# Exploring a minibinder's interface with TSACC_23221

The target was the bacterial UPF0235 protein TSACC_23221.

Target sequence: MSWLRESSQGCVIAVHAAPRASKDAIAGTHGDALKVRLNAPPVDGKANDRLLKFLAEKLGVPSAALSLLRGQSSREKQVLVSGLAAAEIRARLLAE

Starting minibinder: DEYGETPEDIIYKWAKKNGSKRARRVFKILHRLFRIEERVDIRVDRLKNKRLKDRLDDRLDKVDDRLARMWLKALKLL

This is the structural model for those sequences.
Amino acid sequence: MSWLRESSQGCVIAVHAAPRASKDAIAGTHGDALKVRLNAPPVDGKANDRLLKFLAEKLGVPSAALSLLRGQSSREKQVLVSGLAAAEIRARLLAE
Amino acid sequence: DEYGETPEDIIYKWAKKNGSKRARRVFKILHRLFRIEERVDIRVDRLKNKRLKDRLDDRLDKVDDRLARMWLKALKLL
């Protein structure tokens, strides 16, 4: 599994973010990352906030369970998810 | 089909209502280019050849970044 790895603090999702989209959506993969389209501008952390909110909603967890570990100013991001096993994350993000 | 408004859509609508003649023309063109870029990106994401898909996605990301810089420069017209 290329975009999802386990760590001592939870699971880490590698994300390729595509802001300025007309709809939030998981759009397959880009390289070894999960491609996520976001209806947000790429400025002032708004795309980052939108990403965490979108993933939290997809995973059915509060936003506090997610944090941005890396990539605050990059399309390539790493998101920590606390409280879910890798299989649960995979099932919930690849549904639909 | 069920896509929502982007931040660029909102700014284009404001420029269309309140902008100078030059601003309206510039934002109309840029808005159209953003819409075209997104349509192409969605079609590229459906490609089965992953190497080609990833390469085209990288190129589209660069186009998007250039359009965004042009957009930010154009905001000075408002």
């Amino acid at each position: 599994m290329s975009w999802l790895r386990e760590s001592s603090q939870g699971c880490v999702i590698a994300v390729h973010a595509a802001p300025r989209a007309s709809k939030d959506a998981i759009a397959g993969t880009h390289g070894d990352a999960l491609k996520v389209r976001l209806n947000a501008p790429p400025v002032d952390g708004k795309a980052n906030d939108r990403l965490l909110k979108f993933l939290a909603e997809k995973l059915g967890v509060p936003s506090a369970a997610l944090s941005l570990l890396r990539g605050q100013s990059s399309r390539e991001k790493q998101v920590l998810v606390s409280g879910l096993a890798a299989a649960e994350i995979r099932a919930r993000l690849l549904a639909e | 089909d069920e896509y929502g408004e982007t931040p660029e859509d909102i700014i284009y609508k404001w420029a269309k209502k309140n902008g100078s003649k030059r601003a309206r023309r510039v934002f109309k063109i840029l808005h159209r280019l953003f819409r075209i870029e997104e349509r192409v990106d969605i079609r590229v994401d459906r490609l089965k050849n992953k190497r080609l898909k990833d390469r085209l996605d990288d190129r589209l990301d660069k186009v998007d970044d250039r359009l965004a810089r042009m957009w930010l420069k154009a905001l000075k017209l408002l």

All structures and binding effects here were computed, not measured, and would need experiments to confirm them.

## Helices 2 and 3 against the target's strands and loops

Owing to E8N/D45E, the predicted complex weakened relative to the starting binder, the first running best. In helix 1, E8 had formed a salt bridge with target R20, which N8 only grazed. In helix 2, D45 had bridged target K35 and R37, whereas the longer E45 kept K35 and reached A27 but lost R37. Either loss could have mattered.

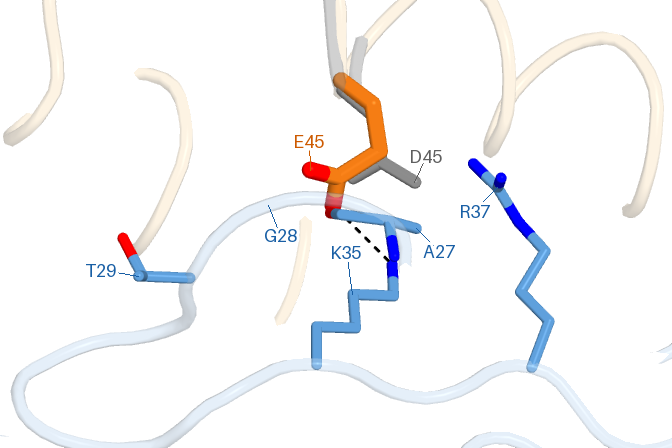
D45E, with the old side chain gray, the new one orange, and target A27, G28, T29, K35 and R37 blue. Dashes in these pictures mark polar contacts in a single prediction; the text goes by what most predictions agree on, which may be fewer bonds.

Per the model, E38D/D54S probably impaired recognition of the target severely. E38 had hydrogen-bonded to target S22, while D54 in helix 3 lay against target H30 and bonded to the G31 backbone. Both side chains became shorter, but the design could not be placed reliably, leaving the cause unclear.

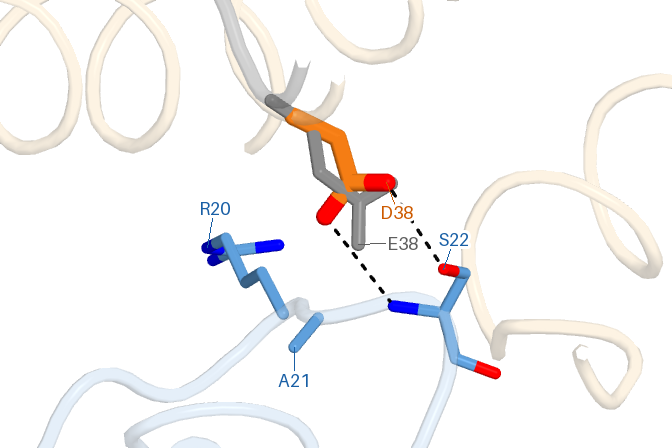
E38D beside target R20, A21 and S22.

The predicted effect of D57E/D65E on binding was unfavorable. In helix 3, E57 kept the salt bridge to target K35 and added a hydrogen bond to H30, but E65 lost its bridge to target R75. Binder D61 also lost a backbone hydrogen bond to that arginine. With charge conserved, geometry was the likely problem.

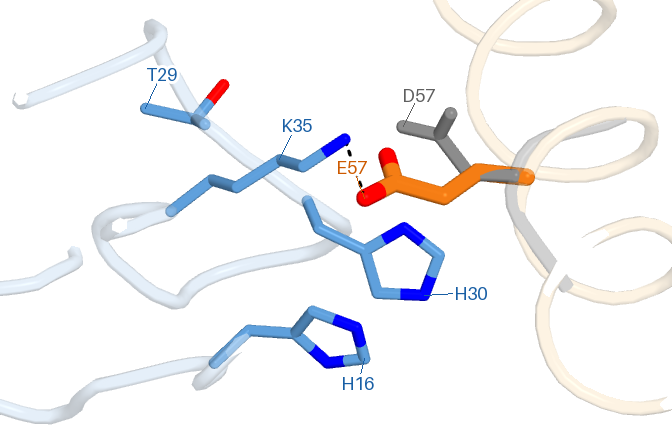
D57E among target H16, T29, H30 and K35.

Against the running best, the E38R design was predicted to bind more weakly. Arginine gave up the packing on target A21 and S22 and the hydrogen bonds to S22. It also put a positive charge near target R37, probably causing repulsion, and binder I42 lost contact with that residue.

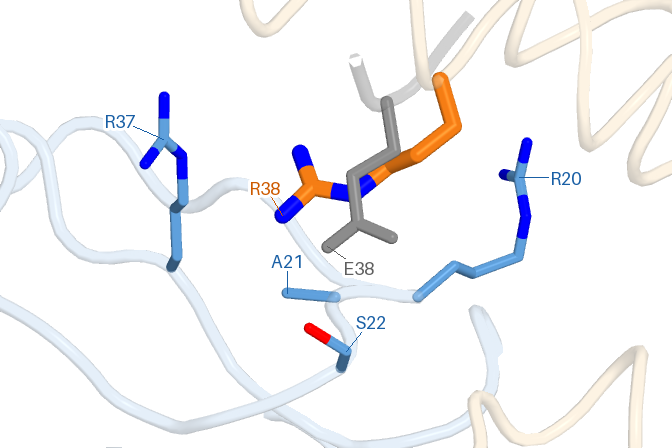
E38R near target R20, A21, S22 and R37.

Per the model, binding after T6Q moved neither up nor down appreciably, so T6 stayed. Both residues rested against target S22 from the binder's opening loop. Extra packing elsewhere, on target R20 and P42, brought no clear benefit.

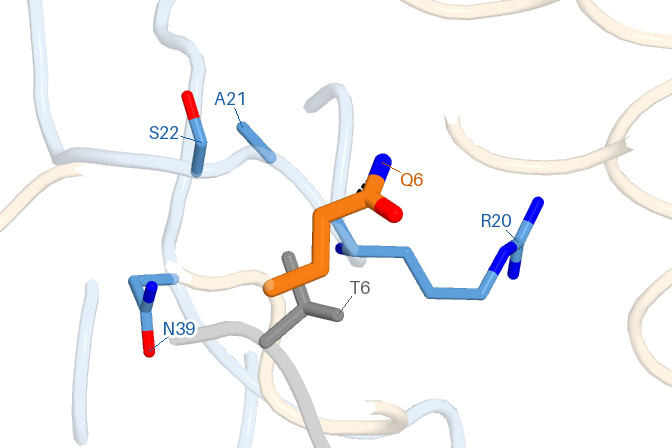
T6Q with target R20, A21, S22 and N39.

When K53S was applied, predicted binding persisted essentially unchanged, and the running best kept its lysine. Serine lost a hydrogen bond from helix 3 to the backbone of target T29, suggesting that this bond contributed little.

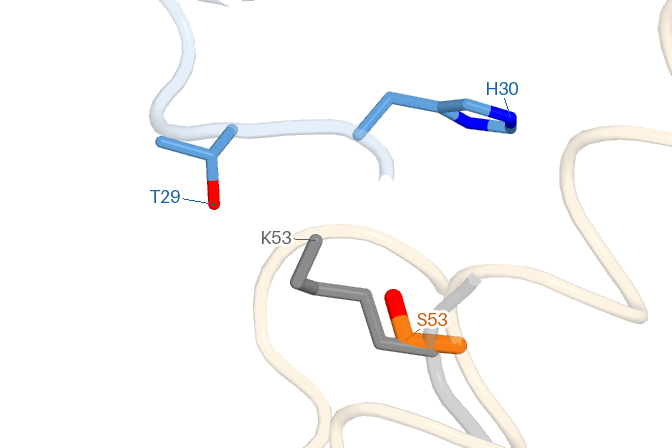
K53S beside target T29 and H30.

Owing to F34P, the modelled complex weakened. Proline still touched target R20, as phenylalanine had, but binder I42 lost its contact with target R37. Proline lacks the backbone hydrogen that helps hold a helix together, so it may have disturbed helix 2.

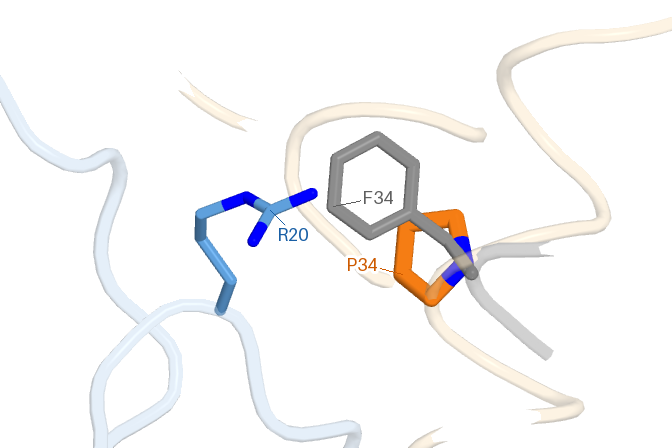
F34P next to target R20.

According to the model, D54A/D58Y probably did great harm to target recognition. Both helix 3 aspartates had contacted target H30, and D54 had also bonded to the target's G31 backbone. Alanine's side chain cannot make that bond and tyrosine needs much more room, but no dependable structure emerged to separate these explanations.

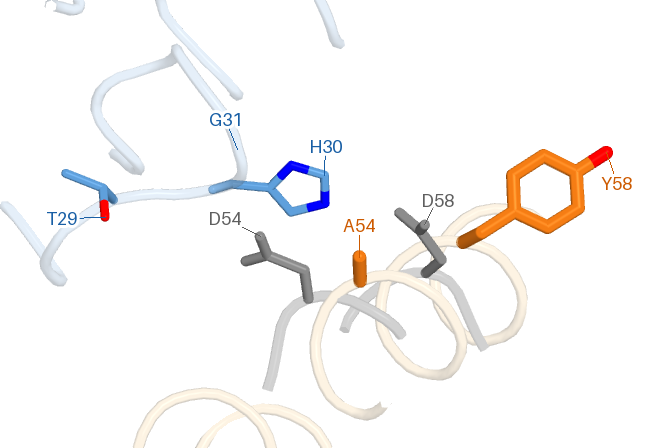
D54A/D58Y facing target T29, H30 and G31.

The computed effect of D41L/D61E on binding was strongly unfavorable. Leucine erased helix 2 salt bridges to target K35 and R37, and neighboring binder residues E38 and I42 lost packing. E61 kept its hydrogen bond to target H16 and its bridge to R75, though not the backbone bond. Losing D41's charge looked more damaging, but it was not tested alone.

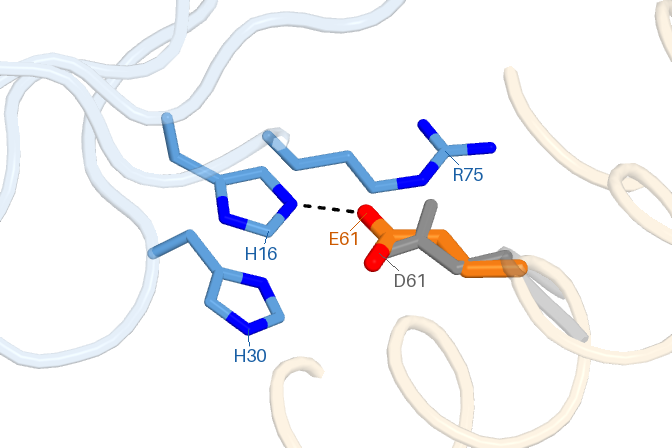
D61E with target H16, H30 and R75.

Compared with the running best, D45S/D61V was expected to bind far more weakly. It removed one acid paired with target K35 and R37, and another engaging target H16 and R75. The new arrangement was too uncertain to interpret, although losing charge at two basic patches was a plausible cause.

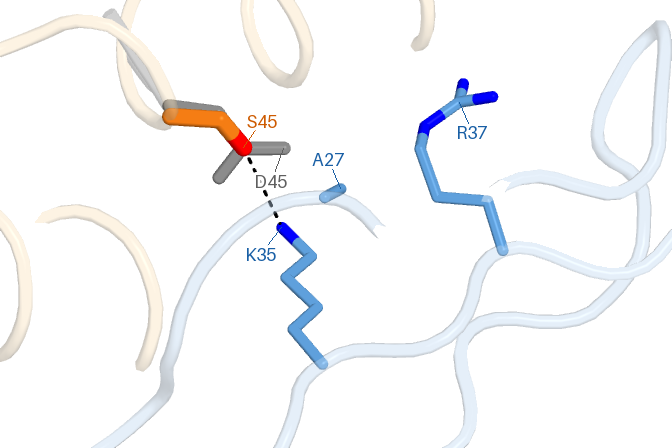
D45S near target A27, K35 and R37.

## Around target R20, P42 and R75

Per the model, binding after E8Y moved upward, making this design the running best. Tyrosine gave up the salt bridge to target R20 but packed against both R20 and P42; a flat ring can suit both arginine and proline. Binder A68 also gained contact with both, W71 met target P42, and binder F34 left R20. Since A68 and W71 had reached P42 in unimproved designs too, the ring's own packing seemed the better explanation.

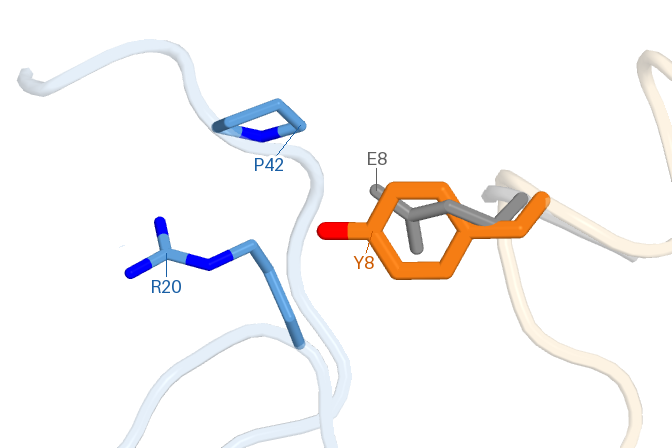
E8Y with target R20 and P42.

When D65E/A68G was applied on top of E8Y, predicted binding weakened. In helix 3, D65 had by now bridged target R20 and R75, but E65 held only R75. Glycine lost alanine's packing on target R20 and P42 and may also have loosened the helix. As in the earlier design containing D65E, binder D61 lost its backbone bond to R75.

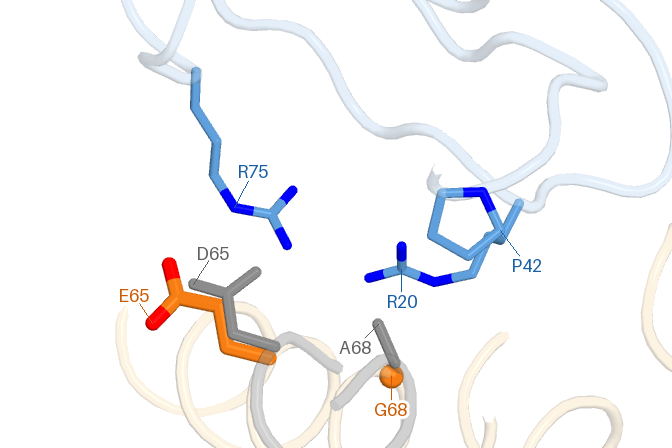
D65E/A68G facing target R20, P42 and R75.

With A68M alone, the computed complex weakened. Methionine touched target P42 but not R20, binder D65 lost its bridge to R20, and binder L72 came away from P42. The space apparently suited a small methyl group better than a long side chain.

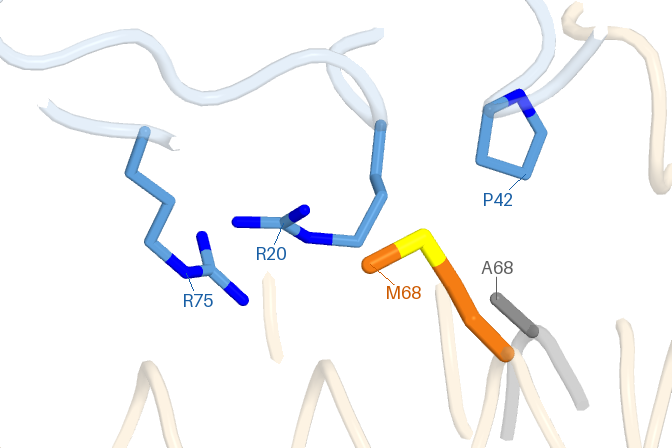
A68M near target R20, P42 and R75.

Per the model, E5M probably left target recognition intact, and it was not carried forward. This loop position hydrogen-bonded to target N39 through its backbone before and after, which may explain why the side chain mattered little.

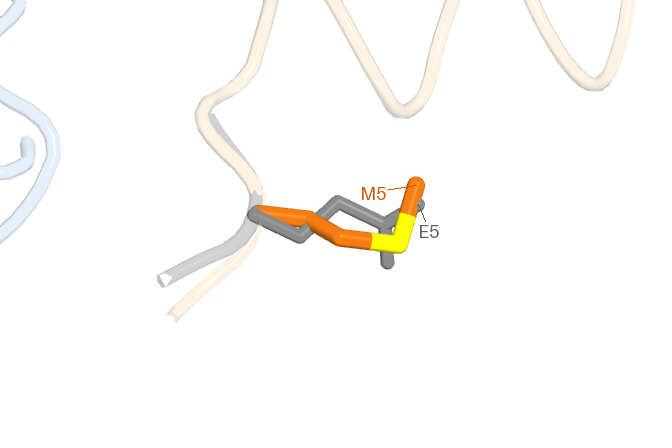
E5M, with no target residue close enough to draw.

For D61W/D65Y, the predicted effect on binding was heavily unfavorable. W61 still leaned on target R75 but lost the salt bridge and the hydrogen bond to target H16, while Y65 found no lasting partner. Binder D64 lost its bridge to R75 too. New contacts, including one from binder D58 to R75, apparently could not replace this acidic cluster.

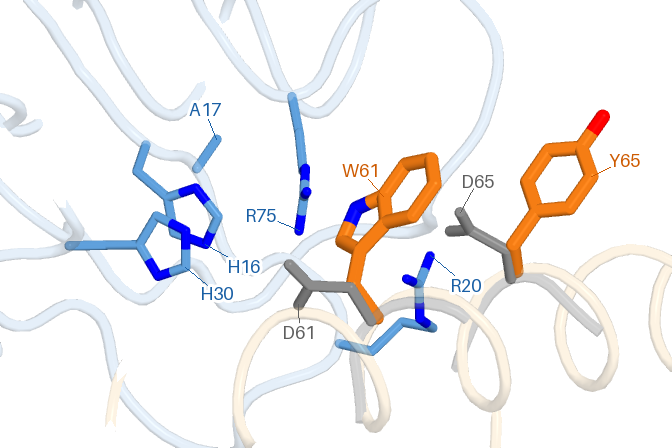
D61W/D65Y among target H16, A17, R20, H30 and R75.

Set against the running best, P7W/I42Y was predicted to bind tighter, and it took over. In helix 1, P7 had touched only target P41. W7 spread across target R20 and N39 through P42, hydrogen-bonding to the R20 backbone and, through its own backbone, to N39, while binder Y8 eased off R20. Y42 packed on target R37 as isoleucine had. The broad tryptophan ring was a plausible source of the gain, though the changes came together.

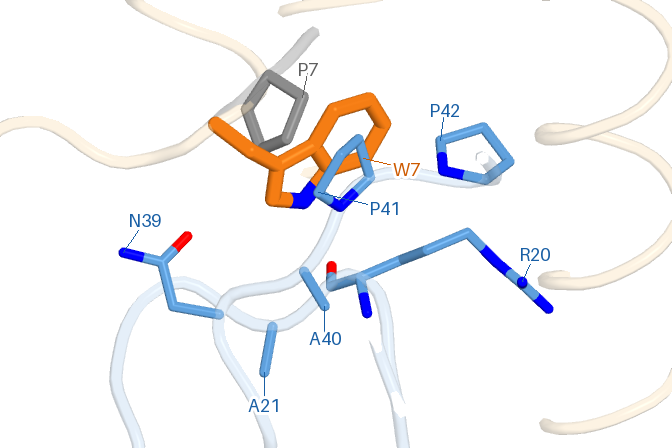
P7W with target R20, A21, N39, A40, P41 and P42.

## Polar contacts at target R37, H30 and S22

Modelled binding after Y42N moved neither up nor down to any real degree, so Y42 remained. Asparagine swapped packing on target R37 for a hydrogen bond to it, suggesting that this helix 2 position did not need a ring.

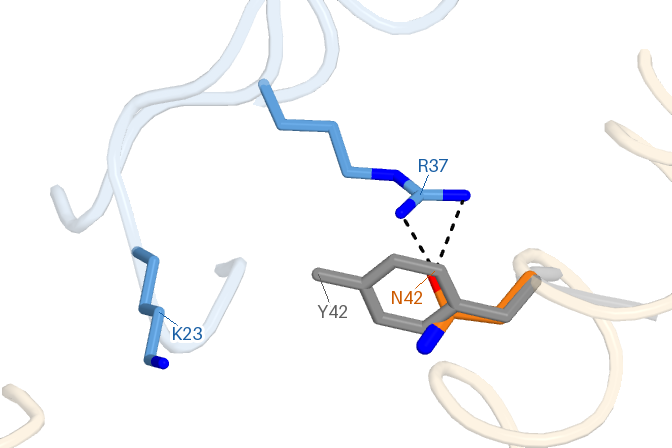
Y42N beside target K23 and R37.

When Y8H/D54S was applied, the predicted hold on the target weakened sharply. Y8 had only brushed target R20 and S22, and H8 made no consistent contact. S54 kept the bond to the target's G31 backbone but left H30, and binder K50 lost its hydrogen bonds to target T29 and G31. D54 may have organized this patch, though it was never changed alone.

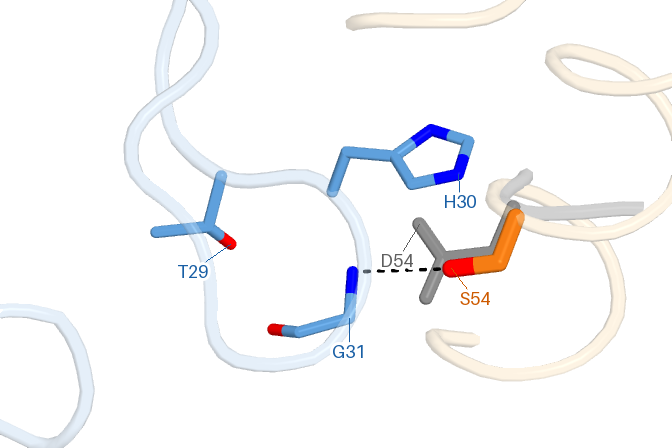
D54S facing target T29, H30 and G31.

Owing to T6S/E38D, the predicted complex strengthened, giving a new running best. S6 still rested on target S22, and D38 kept the hydrogen bonds to S22 while losing contact with A21. Binder Y8 gained packing on target S22, and binder D57 on target K35. These modest shifts did not clearly explain the gain. E38D had fared very poorly alongside D54S, so its companion change or the surrounding sequence probably mattered.

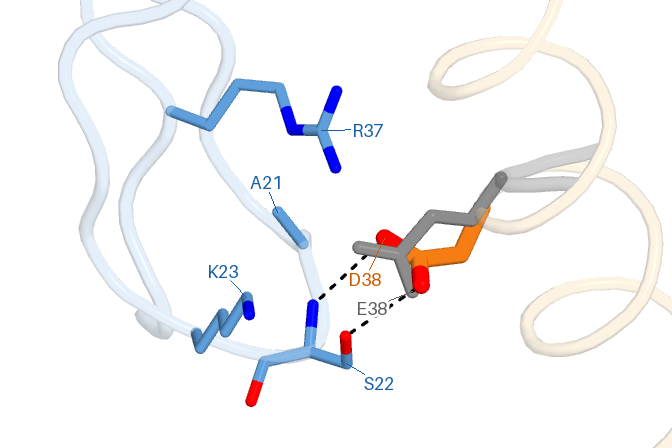
E38D near target A21, S22, K23 and R37.

## The whole interface

The best design overall carried T6S/P7W/E8Y/E38D/I42Y. It had a confidently modelled interface and was predicted to bind far better than the start.

Final sequence: DEYGESWYDIIYKWAKKNGSKRARRVFKILHRLFRIEDRVDYRVDRLKNKRLKDRLDDRLDKVDDRLARMWLKALKLL

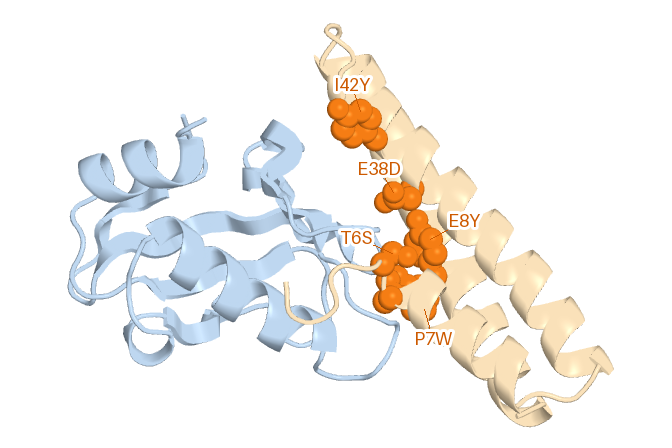
The final complex, with the target pale blue, the binder pale orange and the changed side chains as orange spheres.

The predictions favored acids facing the target's basic residues: binder D41 and D45 against K35 and R37, binder D61 against R75, and binder D64 and D65 against R20 and R75. They also favored keeping binder D54, D57 and D58 around target H30, and an acid at position 38 to hydrogen-bond with target S22. Most of this evidence came from paired changes, so individual contributions remained uncertain.

Near the target's R20 and proline-containing loops, the predictions favored aromatic rings at binder positions 7 and 8, with a small alanine at 68. Positions 5, 6, 42 and 53 tolerated the alternatives tried. The model disfavored arginine at 38, proline at 34 and methionine at 68, along with every design that lengthened or neutralized the starting binder's interface aspartates.